# Shaping a minibinder against glycerol dehydratase

The surface this binder covers on glycerol dehydratase from Eubacteriales is made largely of loops, bordered by a strand and the end of a helix. It mixes aromatic and aliphatic side chains with a few charges and exposed backbone groups.

The target sequence, which may be one domain of the protein: MENQRKVSIMIYINENIKDLRKIEEVTYGIEEEGIPYTIVRSKEKLLVDLATLASMESKLDVGIGIDENFNAALYYAKLPEDYLLFKRELTYRLEDARTLGANAACMVKGVPFKMEGGSQ

The starting minibinder, 66 residues long: MDIEKLLEELIKAFAEKNRERVAQLLYQLDIAVKNGQKEEALKRAEEYKKEEGDEYVEHIIEFLRM

Structure prediction before any mutation:
């Protein structure tokens, strides 16, 4: 029986997140770049577990994890477990969430990442 | 896909310690593998290793063999 890995960027958020505004901004970033996404609420608490699980469930091999404190990161399934990308707290600016989403799509498309002047 | 160019960009990204660019280029390399260029990529990486040394290219070869 063929399993249901989705042809989308998977976004795993910790189930205790109640304020969805930052999640929505991540999805807007992905949408602007034209890549499908799927949001899953997960019991996992650690950012690395959320991002890793998301990438493993994505047929595009790309996942985003967002923990209950709004730490977030991008992950590509074939990287070593601790190779989190664009790791950032989303608590300060909605633009950080939007940029993370856009960069997940840029990973898939092979186009230049969105930059924020200086790294981080 | 131009494997030689991709490998050159990967080695440059490794040398610059640009973690996100390395990941993106590995993603593109994996697409090339899925499209039937695995043996070509391995051959080019081995040639690069012989010509220029192996500081970063061993990581690329290891990735290709997964």
């Amino acid at each position: 029986m063929e399993n249901q890995r989705k042809v989308s960027i998977m976004i795993y958020i910790n189930e205790n997140i109640k304020d969805l505004r930052k999640i929505e901004e991540v999805t807007y970033g992905i949408e602007e770049e034209g890549i499908p996404y799927t949001i899953v609420r997960s019991k996992e608490k650690l950012l690395v577990d959320l991002a890793t699980l998301a990438s493993m469930e994505s047929k595009l091999d790309v996942g985003i994890g967002i923990d209950e404190n709004f730490n977030a990161a991008l992950y590509y399934a074939k990287l070593p477990e601790d190779y989190l990308l664009f790791k950032r707290e989303l608590t300060y600016r909605l633009e950080d969430a939007r940029t993370l989403g856009a960069n997940a799509a840029c990973m898939v498309k092979g186009v230049p990442f969105k930059m924020e002047g200086g790294s981080q | 896909m131009d494997i030689e160019k991709l490998l050159e960009e990967l080695i440059k990204a490794f040398a610059e310690k640009n973690r996100e660019r390395v990941a993106q280029l590995l993603y593109q390399l994996d697409i090339a593998v899925k499209n039937g260029q695995k043996e070509e990529a391995l051959k080019r990486a081995e040639e690069y290793k012989k010509e220029e040394g192996d500081e970063y290219v061993e990581h690329i070869i290891e990735f290709l063999r997964m």

All structures here are computed, and whether a mutation helps or hurts binding is a prediction that no measurement has confirmed. Each mutant is made from the current lead, the best design so far, and compared with it.

## Helix 2 along the target's surface

Helix 2 makes most of the binder's initial contacts. Its R19 meets the target's Y83, its E20, A23, Q24 and Y27 lie along a largely hydrophobic stretch, and its D30 and K34 form salt bridges with the target's K78 and D61. The binder's F63 and M66 also reach K78.

Changing A to F at position 23 is predicted to impair binding severely. The binder's A23 sits against the target's L79 and L85, and with phenylalanine there no reliable binding mode emerges. The ring suits leucines chemically, but probably needs more room than this spot offers.

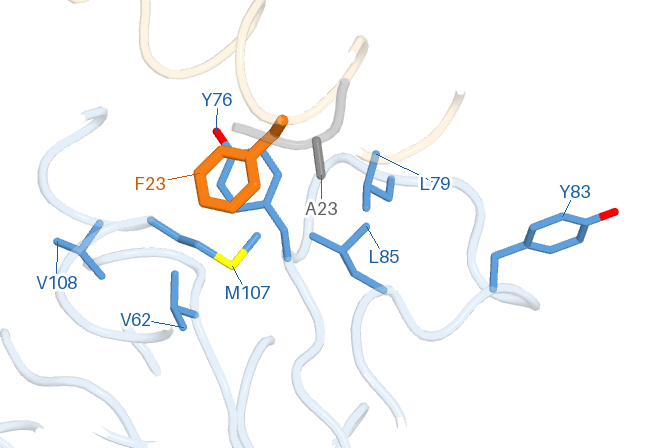
A to F at position 23 near the target's L79 and L85, with the old side chain gray, the new one orange and target residues blue, as in all close-ups. The close-ups each come from a single predicted structure, whose polar contacts are dashed; a bond that most other predictions lack is treated as absent in the text.

The mutant with R to F at position 19 ranks worse. Like arginine, phenylalanine rests against the target's Y83 and makes a backbone hydrogen bond to it, but the hydrogen bond to the target's L84 backbone disappears. So does the one from the binder's D30 to the target's Y76. A ring apparently cannot replace arginine's polar tip.

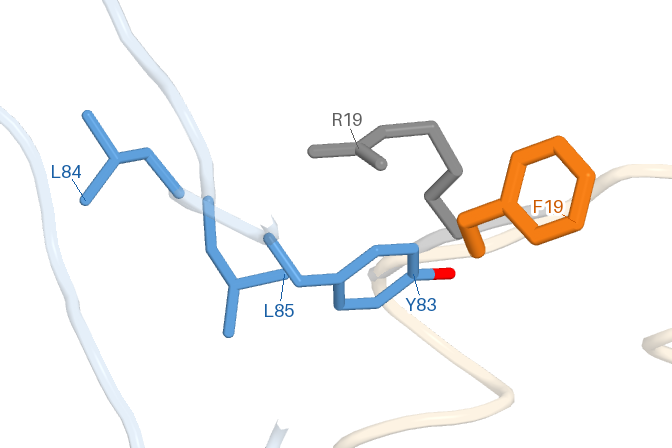
R to F at position 19 beside the target's Y83, L84 and L85.

Combining F to M at position 14, N to D at 18, Q to M at 24 and Y to H at 27 is predicted to weaken binding greatly, and the complex cannot be modelled with confidence. In the current lead, Q24 hydrogen-bonds to the backbone of the target's C106 and V111, while Y27 lies against its V62, Y76, M107 and V108. Methionine lacks the amide and histidine offers less hydrophobic surface, but neither can be singled out.

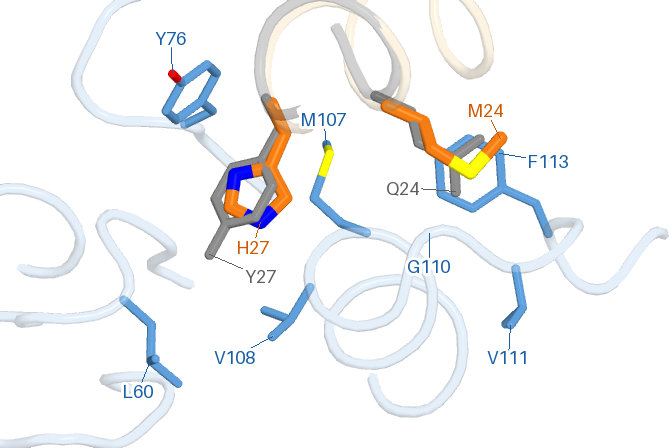
Y to H at 27 and Q to M at 24, laid onto the earlier design's pose, near the target's Y76, M107 and F113.

A mutant carrying E to R at position 20, Q to R at 24, D to E at 30 and K to T at 34 ranks far worse, with no dependable placement on the target. It brings two long, positive side chains toward the target's hydrophobic F86, M107 and F113, and removes the lysine that pairs with its D61. Either could contribute.

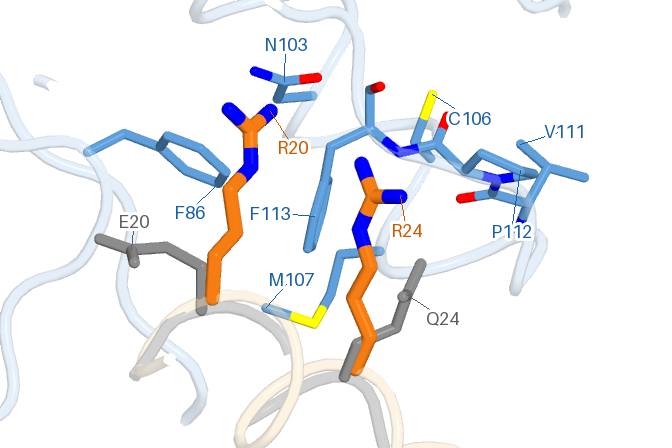
Q to R at 24 and E to R at 20, laid onto the earlier design's pose, near the target's F86, M107 and F113.

Replacing R with P at position 19 is predicted to impair binding. Proline still touches the target's Y83, but it has neither a backbone NH nor a side-chain donor, and the hydrogen bonds to Y83 and L84 are lost, along with the binder's D30 bond to the target's Y76. Losing the L84 bond, as phenylalanine does too, is a plausible shared cause.

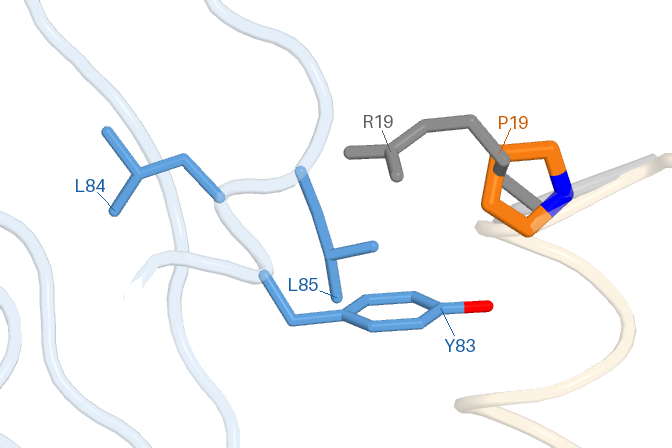
R to P at position 19 next to the target's Y83 and L84.

With Q to S at position 28, the ranking is essentially unchanged. Glutamine only grazes the target's K109 and G110, and the shorter serine makes no lasting contact. The binder's E20 loses its hydrogen bond to the target's F86 backbone, and Q24 its contact with M107, at no evident cost. The starting design remains the current lead.

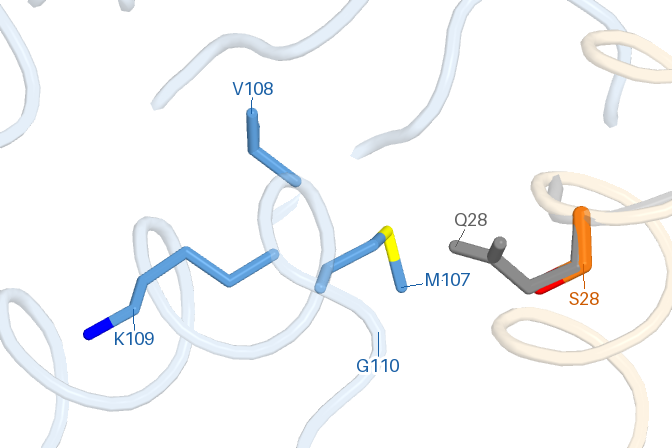
Q to S at position 28 near the target's K109 and G110.

## Helix 4 and the edge around K78

Together, K to A at position 34, Y to M at 56, F to Q at 63 and M to Q at 66 are predicted to improve binding. The binder gives up its salt bridge to the target's D61 and most of the contact that positions 63 and 66 make with Y76 and K78. In exchange, M56 reaches the target's P80, where tyrosine had no stable contact.

The binder also shifts, bringing its F14, A23 and L26 against the target's Y83, M107 and L79, respectively. Its R19 loses the backbone hydrogen bond to Y83, and E20 loses its L85 contact and its bond to F86. The new hydrophobic fit may outweigh these losses, though no single mutation can take the credit. This mutant becomes the current lead, and all four mutations carry forward.

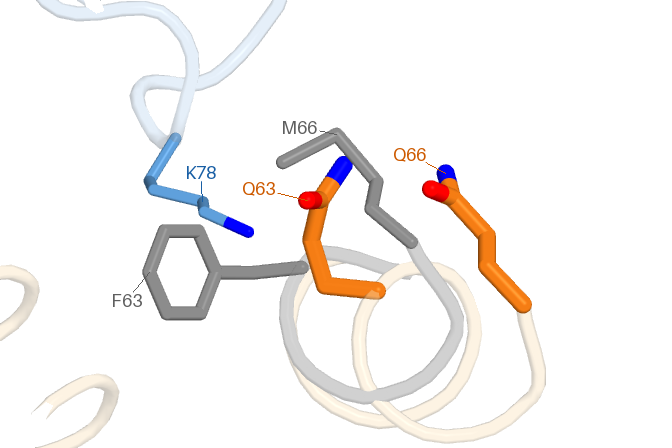
F to Q at 63 and M to Q at 66 near the target's K78, with the old binder laid onto the new pose.

## Positions 27 and 19 and their neighbours

Exchanging Y for F at position 27 leaves predicted binding about the same. Tyrosine now lies against the target's Y76, M107, V108 and G110 and hydrogen-bonds to the V108 backbone. Phenylalanine loses that bond but keeps the packing and adds K109, suggesting that the ring matters more than the hydroxyl. The current lead keeps Y27.

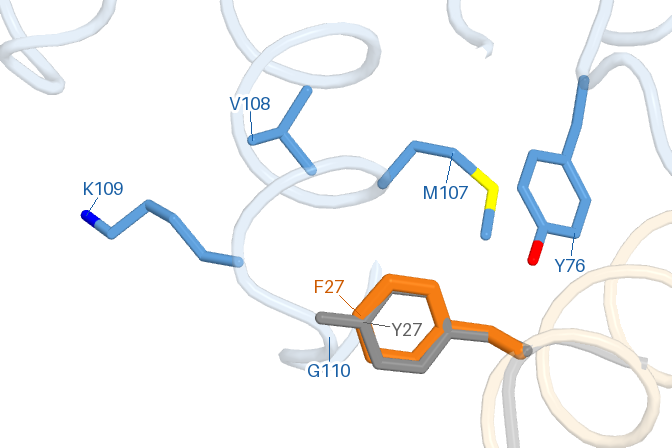
Y to F at position 27 among the target's Y76, M107, V108 and K109.

R to E at position 19 is predicted to weaken binding sharply, leaving the binder's position uncertain. Arginine covers the target's Y83 and hydrogen-bonds to the L84 backbone. Glutamate cannot donate such a bond, and its negative charge may also be unwelcome near the target's D82.

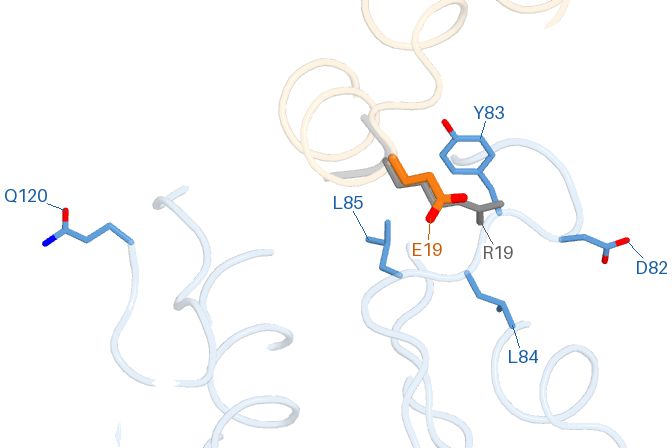
R to E at position 19 near the target's D82, Y83 and L84.

The combination of N to M at position 18, R to V at 19, Q to Y at 24 and H to I at 59 ranks far worse and yields no trustworthy complex. It removes the side chains that hydrogen-bond to the target's backbone at L84 (from R19) and K78 (from H59), and puts a bulky ring beside its F113. The individual effects cannot be separated.

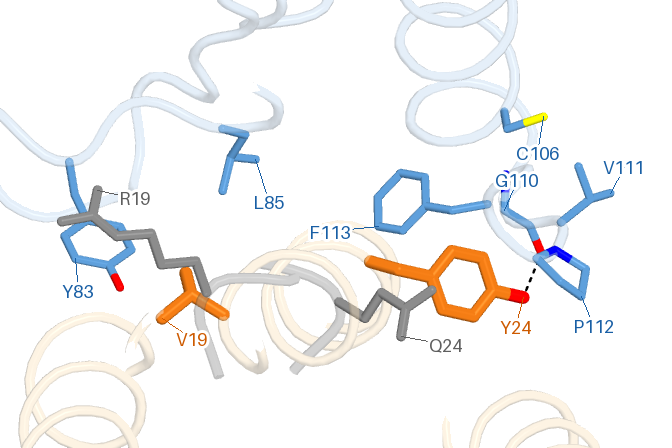
Q to Y at 24 and R to V at 19 near the target's F113 and Y83.

Mutating R to V at position 19, A to I at 23, Q to D at 24 and Y to L at 27 is predicted to impair binding heavily. No convincing arrangement is found. Besides losing the arginine and the ring at 27, the binder may be too crowded at 23, where alanine now meets the target's L79, L85 and M107. That would fit the phenylalanine result, but is not isolated here.

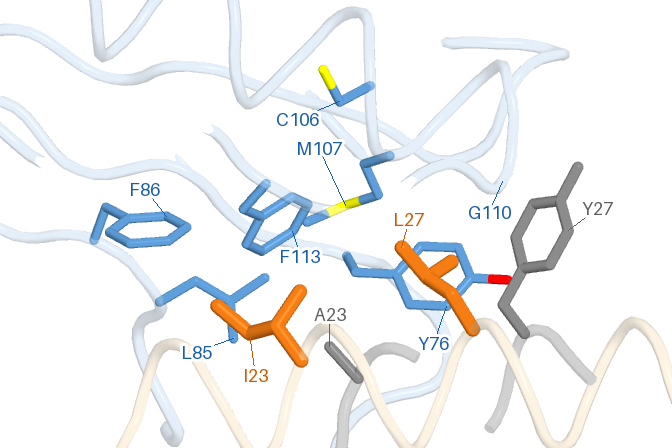
Y to L at 27 and A to I at 23 near the target's Y76, L85 and M107.

A mutant with K to I at position 17, R to P at 19, Y to H at 27 and H to K at 59 ranks far worse, and its placement is unresolved. Proline at 19 is already unfavorable alone in the starting design. The smaller ring at 27 and the loss of H59, which touches the target's K78 and P80, may add to the damage.

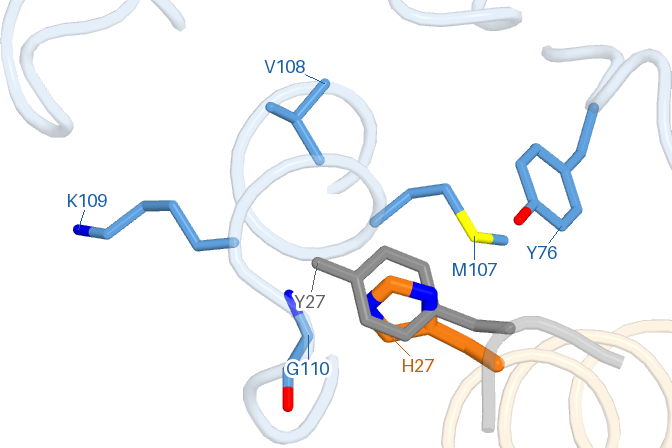
Y to H at position 27 near the target's Y76, M107 and V108.

## Around the target's F86, F113 and Y83

Substituting E with F at position 20 is predicted to weaken binding greatly. Glutamate lies against the target's F86 and F113, and phenylalanine keeps both contacts while adding L85. Aromatic neighbours would seem to suit it, so the contacts do not explain the drop.

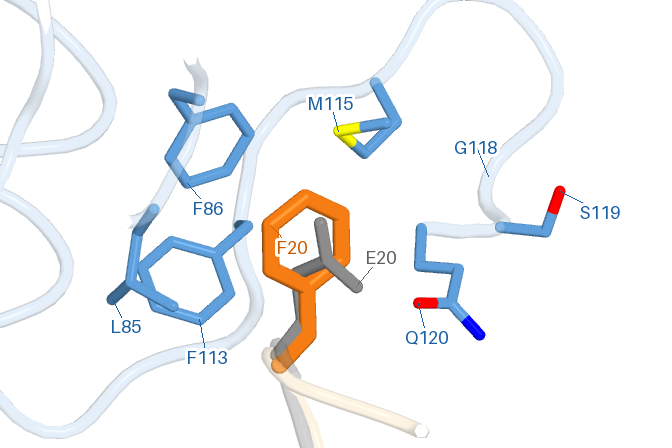
E to F at position 20 beside the target's L85, F86 and F113.

The F to I mutation at position 14, in helix 1, ranks worse. Phenylalanine rests against the target's Y83, with which isoleucine keeps no consistent contact. The binder's V22, A23 and L26 also lose their contacts with the target's Y83, M107 and L79, although R19 and Y27 gain hydrogen bonds and L26 meets Y76. The ring at 14 may help hold the shifted fit.

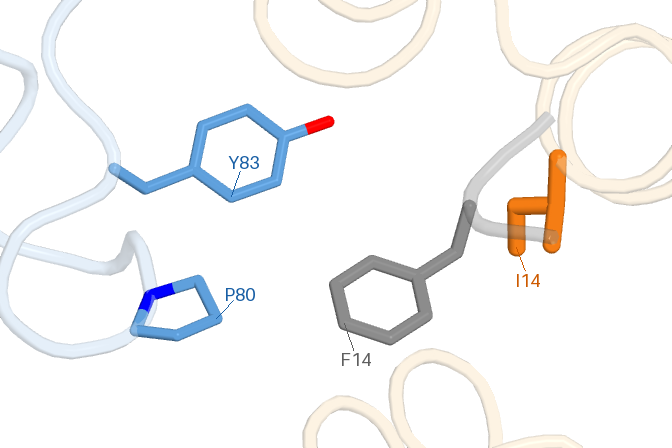
F to I at position 14 near the target's P80 and Y83.

For E to I at position 20, the prediction is much weaker binding. Isoleucine retains the target's F86 and F113 and reaches M115, while the binder's Y27 stops packing against V108. That seems too little to explain so large a drop, but both hydrophobic replacements fare badly, so glutamate's polarity may matter.

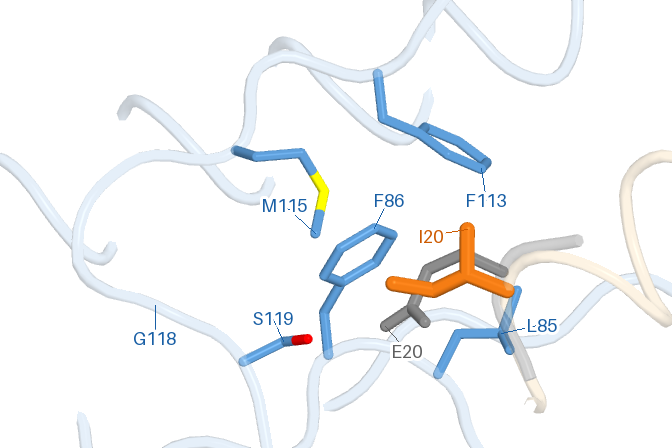
E to I at position 20 beside the target's F86, F113 and M115.

Making R to P at position 19, I to V at 31, H to K at 59 and Q to F at 63 gives a mutant that ranks far worse. Position 31 stays out of contact, and the restored F63 meets the target's Y76 and K78, but P19 and K59 lose the hydrogen bonds to its L84 and K78 backbone. The binder shifts, regaining some starting contacts through E20 and Y27 while F14 and V22 leave the target's Y83 and L26 leaves L79. Several of these losses probably contribute.

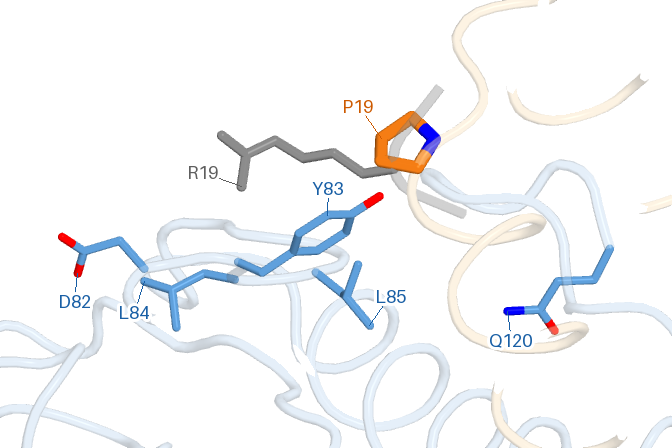
R to P at position 19 near the target's Y83 and L84.

## The M107 patch and the loop before helix 2

Y to W at position 27 is predicted to strengthen binding. Like tyrosine, tryptophan lies against the target's Y76, M107 and G110 and hydrogen-bonds to the V108 backbone. It trades packing with V108 for K109 and adds a hydrogen bond to the M107 backbone. The broad indole and its NH seem well suited to a hydrophobic patch rimmed by exposed backbone. W27 is kept, making this mutant the current lead.

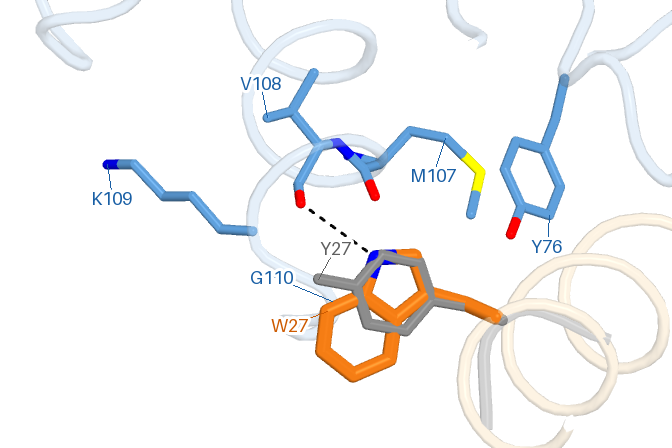
Y to W at position 27 among the target's Y76, M107, V108, K109 and G110.

Changing K to M at position 17 ranks worse. Both side chains merely brush the target's Y83 from the binder's loop, so the contacts offer no explanation.

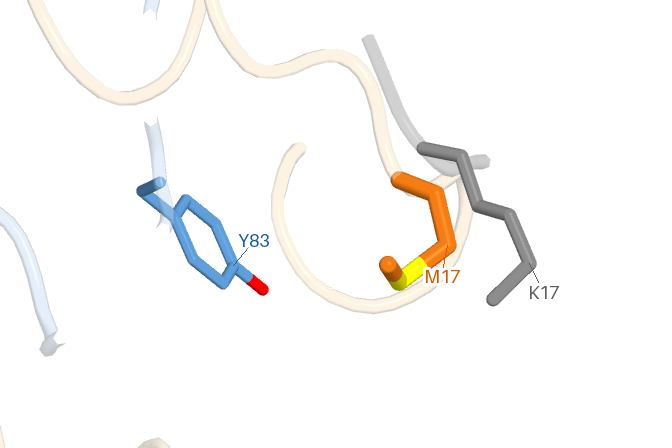
K to M at position 17 near the target's Y83.

## What this target wants from a binder

The best design carries K to A at position 34, Y to M at 56, F to Q at 63, M to Q at 66 and Y to W at 27. It ranks far better than the start, and its interface is modelled with confidence.

Its sequence: MDIEKLLEELIKAFAEKNRERVAQLLWQLDIAVANGQKEEALKRAEEYKKEEGDEMVEHIIEQLRQ

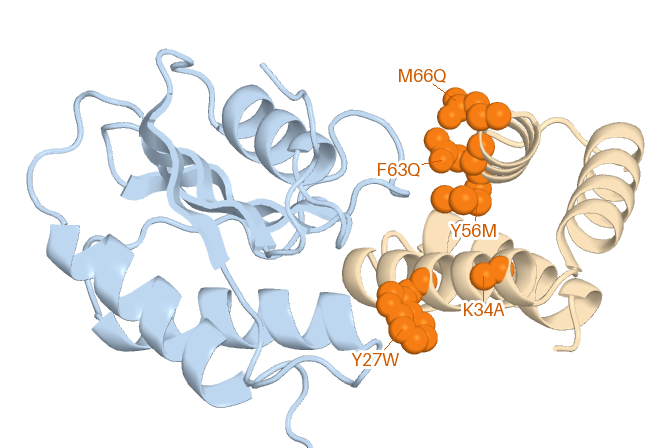
The whole final complex, with the target pale blue, the binder pale orange and side chains that differ from the start as orange spheres.

The predictions favor a binder centred on helix 2. Position 27 calls for an aromatic side chain against the target's Y76 and M107, with tryptophan the best of those tried. Position 23 appears to need a small residue against the target's L79, L85 and M107. Arginine is preferred at 19, where it covers the target's Y83 and bonds to the L84 backbone, with F14 and V22 also resting against Y83. Glutamate is preferred at 20, despite its aromatic neighbours.

Around this core, the binder's Q24 meets the target's F113, L26 and D30 engage K78, M56 touches P80, and H59 bonds to the K78 backbone, though none is tested alone. Position 28 tolerates serine, and the favored design does without the salt bridge to the target's D61.

The predictions argue against bulk at 23, replacing R19, shrinking F14, and hydrophobic substitutions at 17 or 20. On this surface, a hydrophobic neighbour is not reason enough to choose a hydrophobic side chain.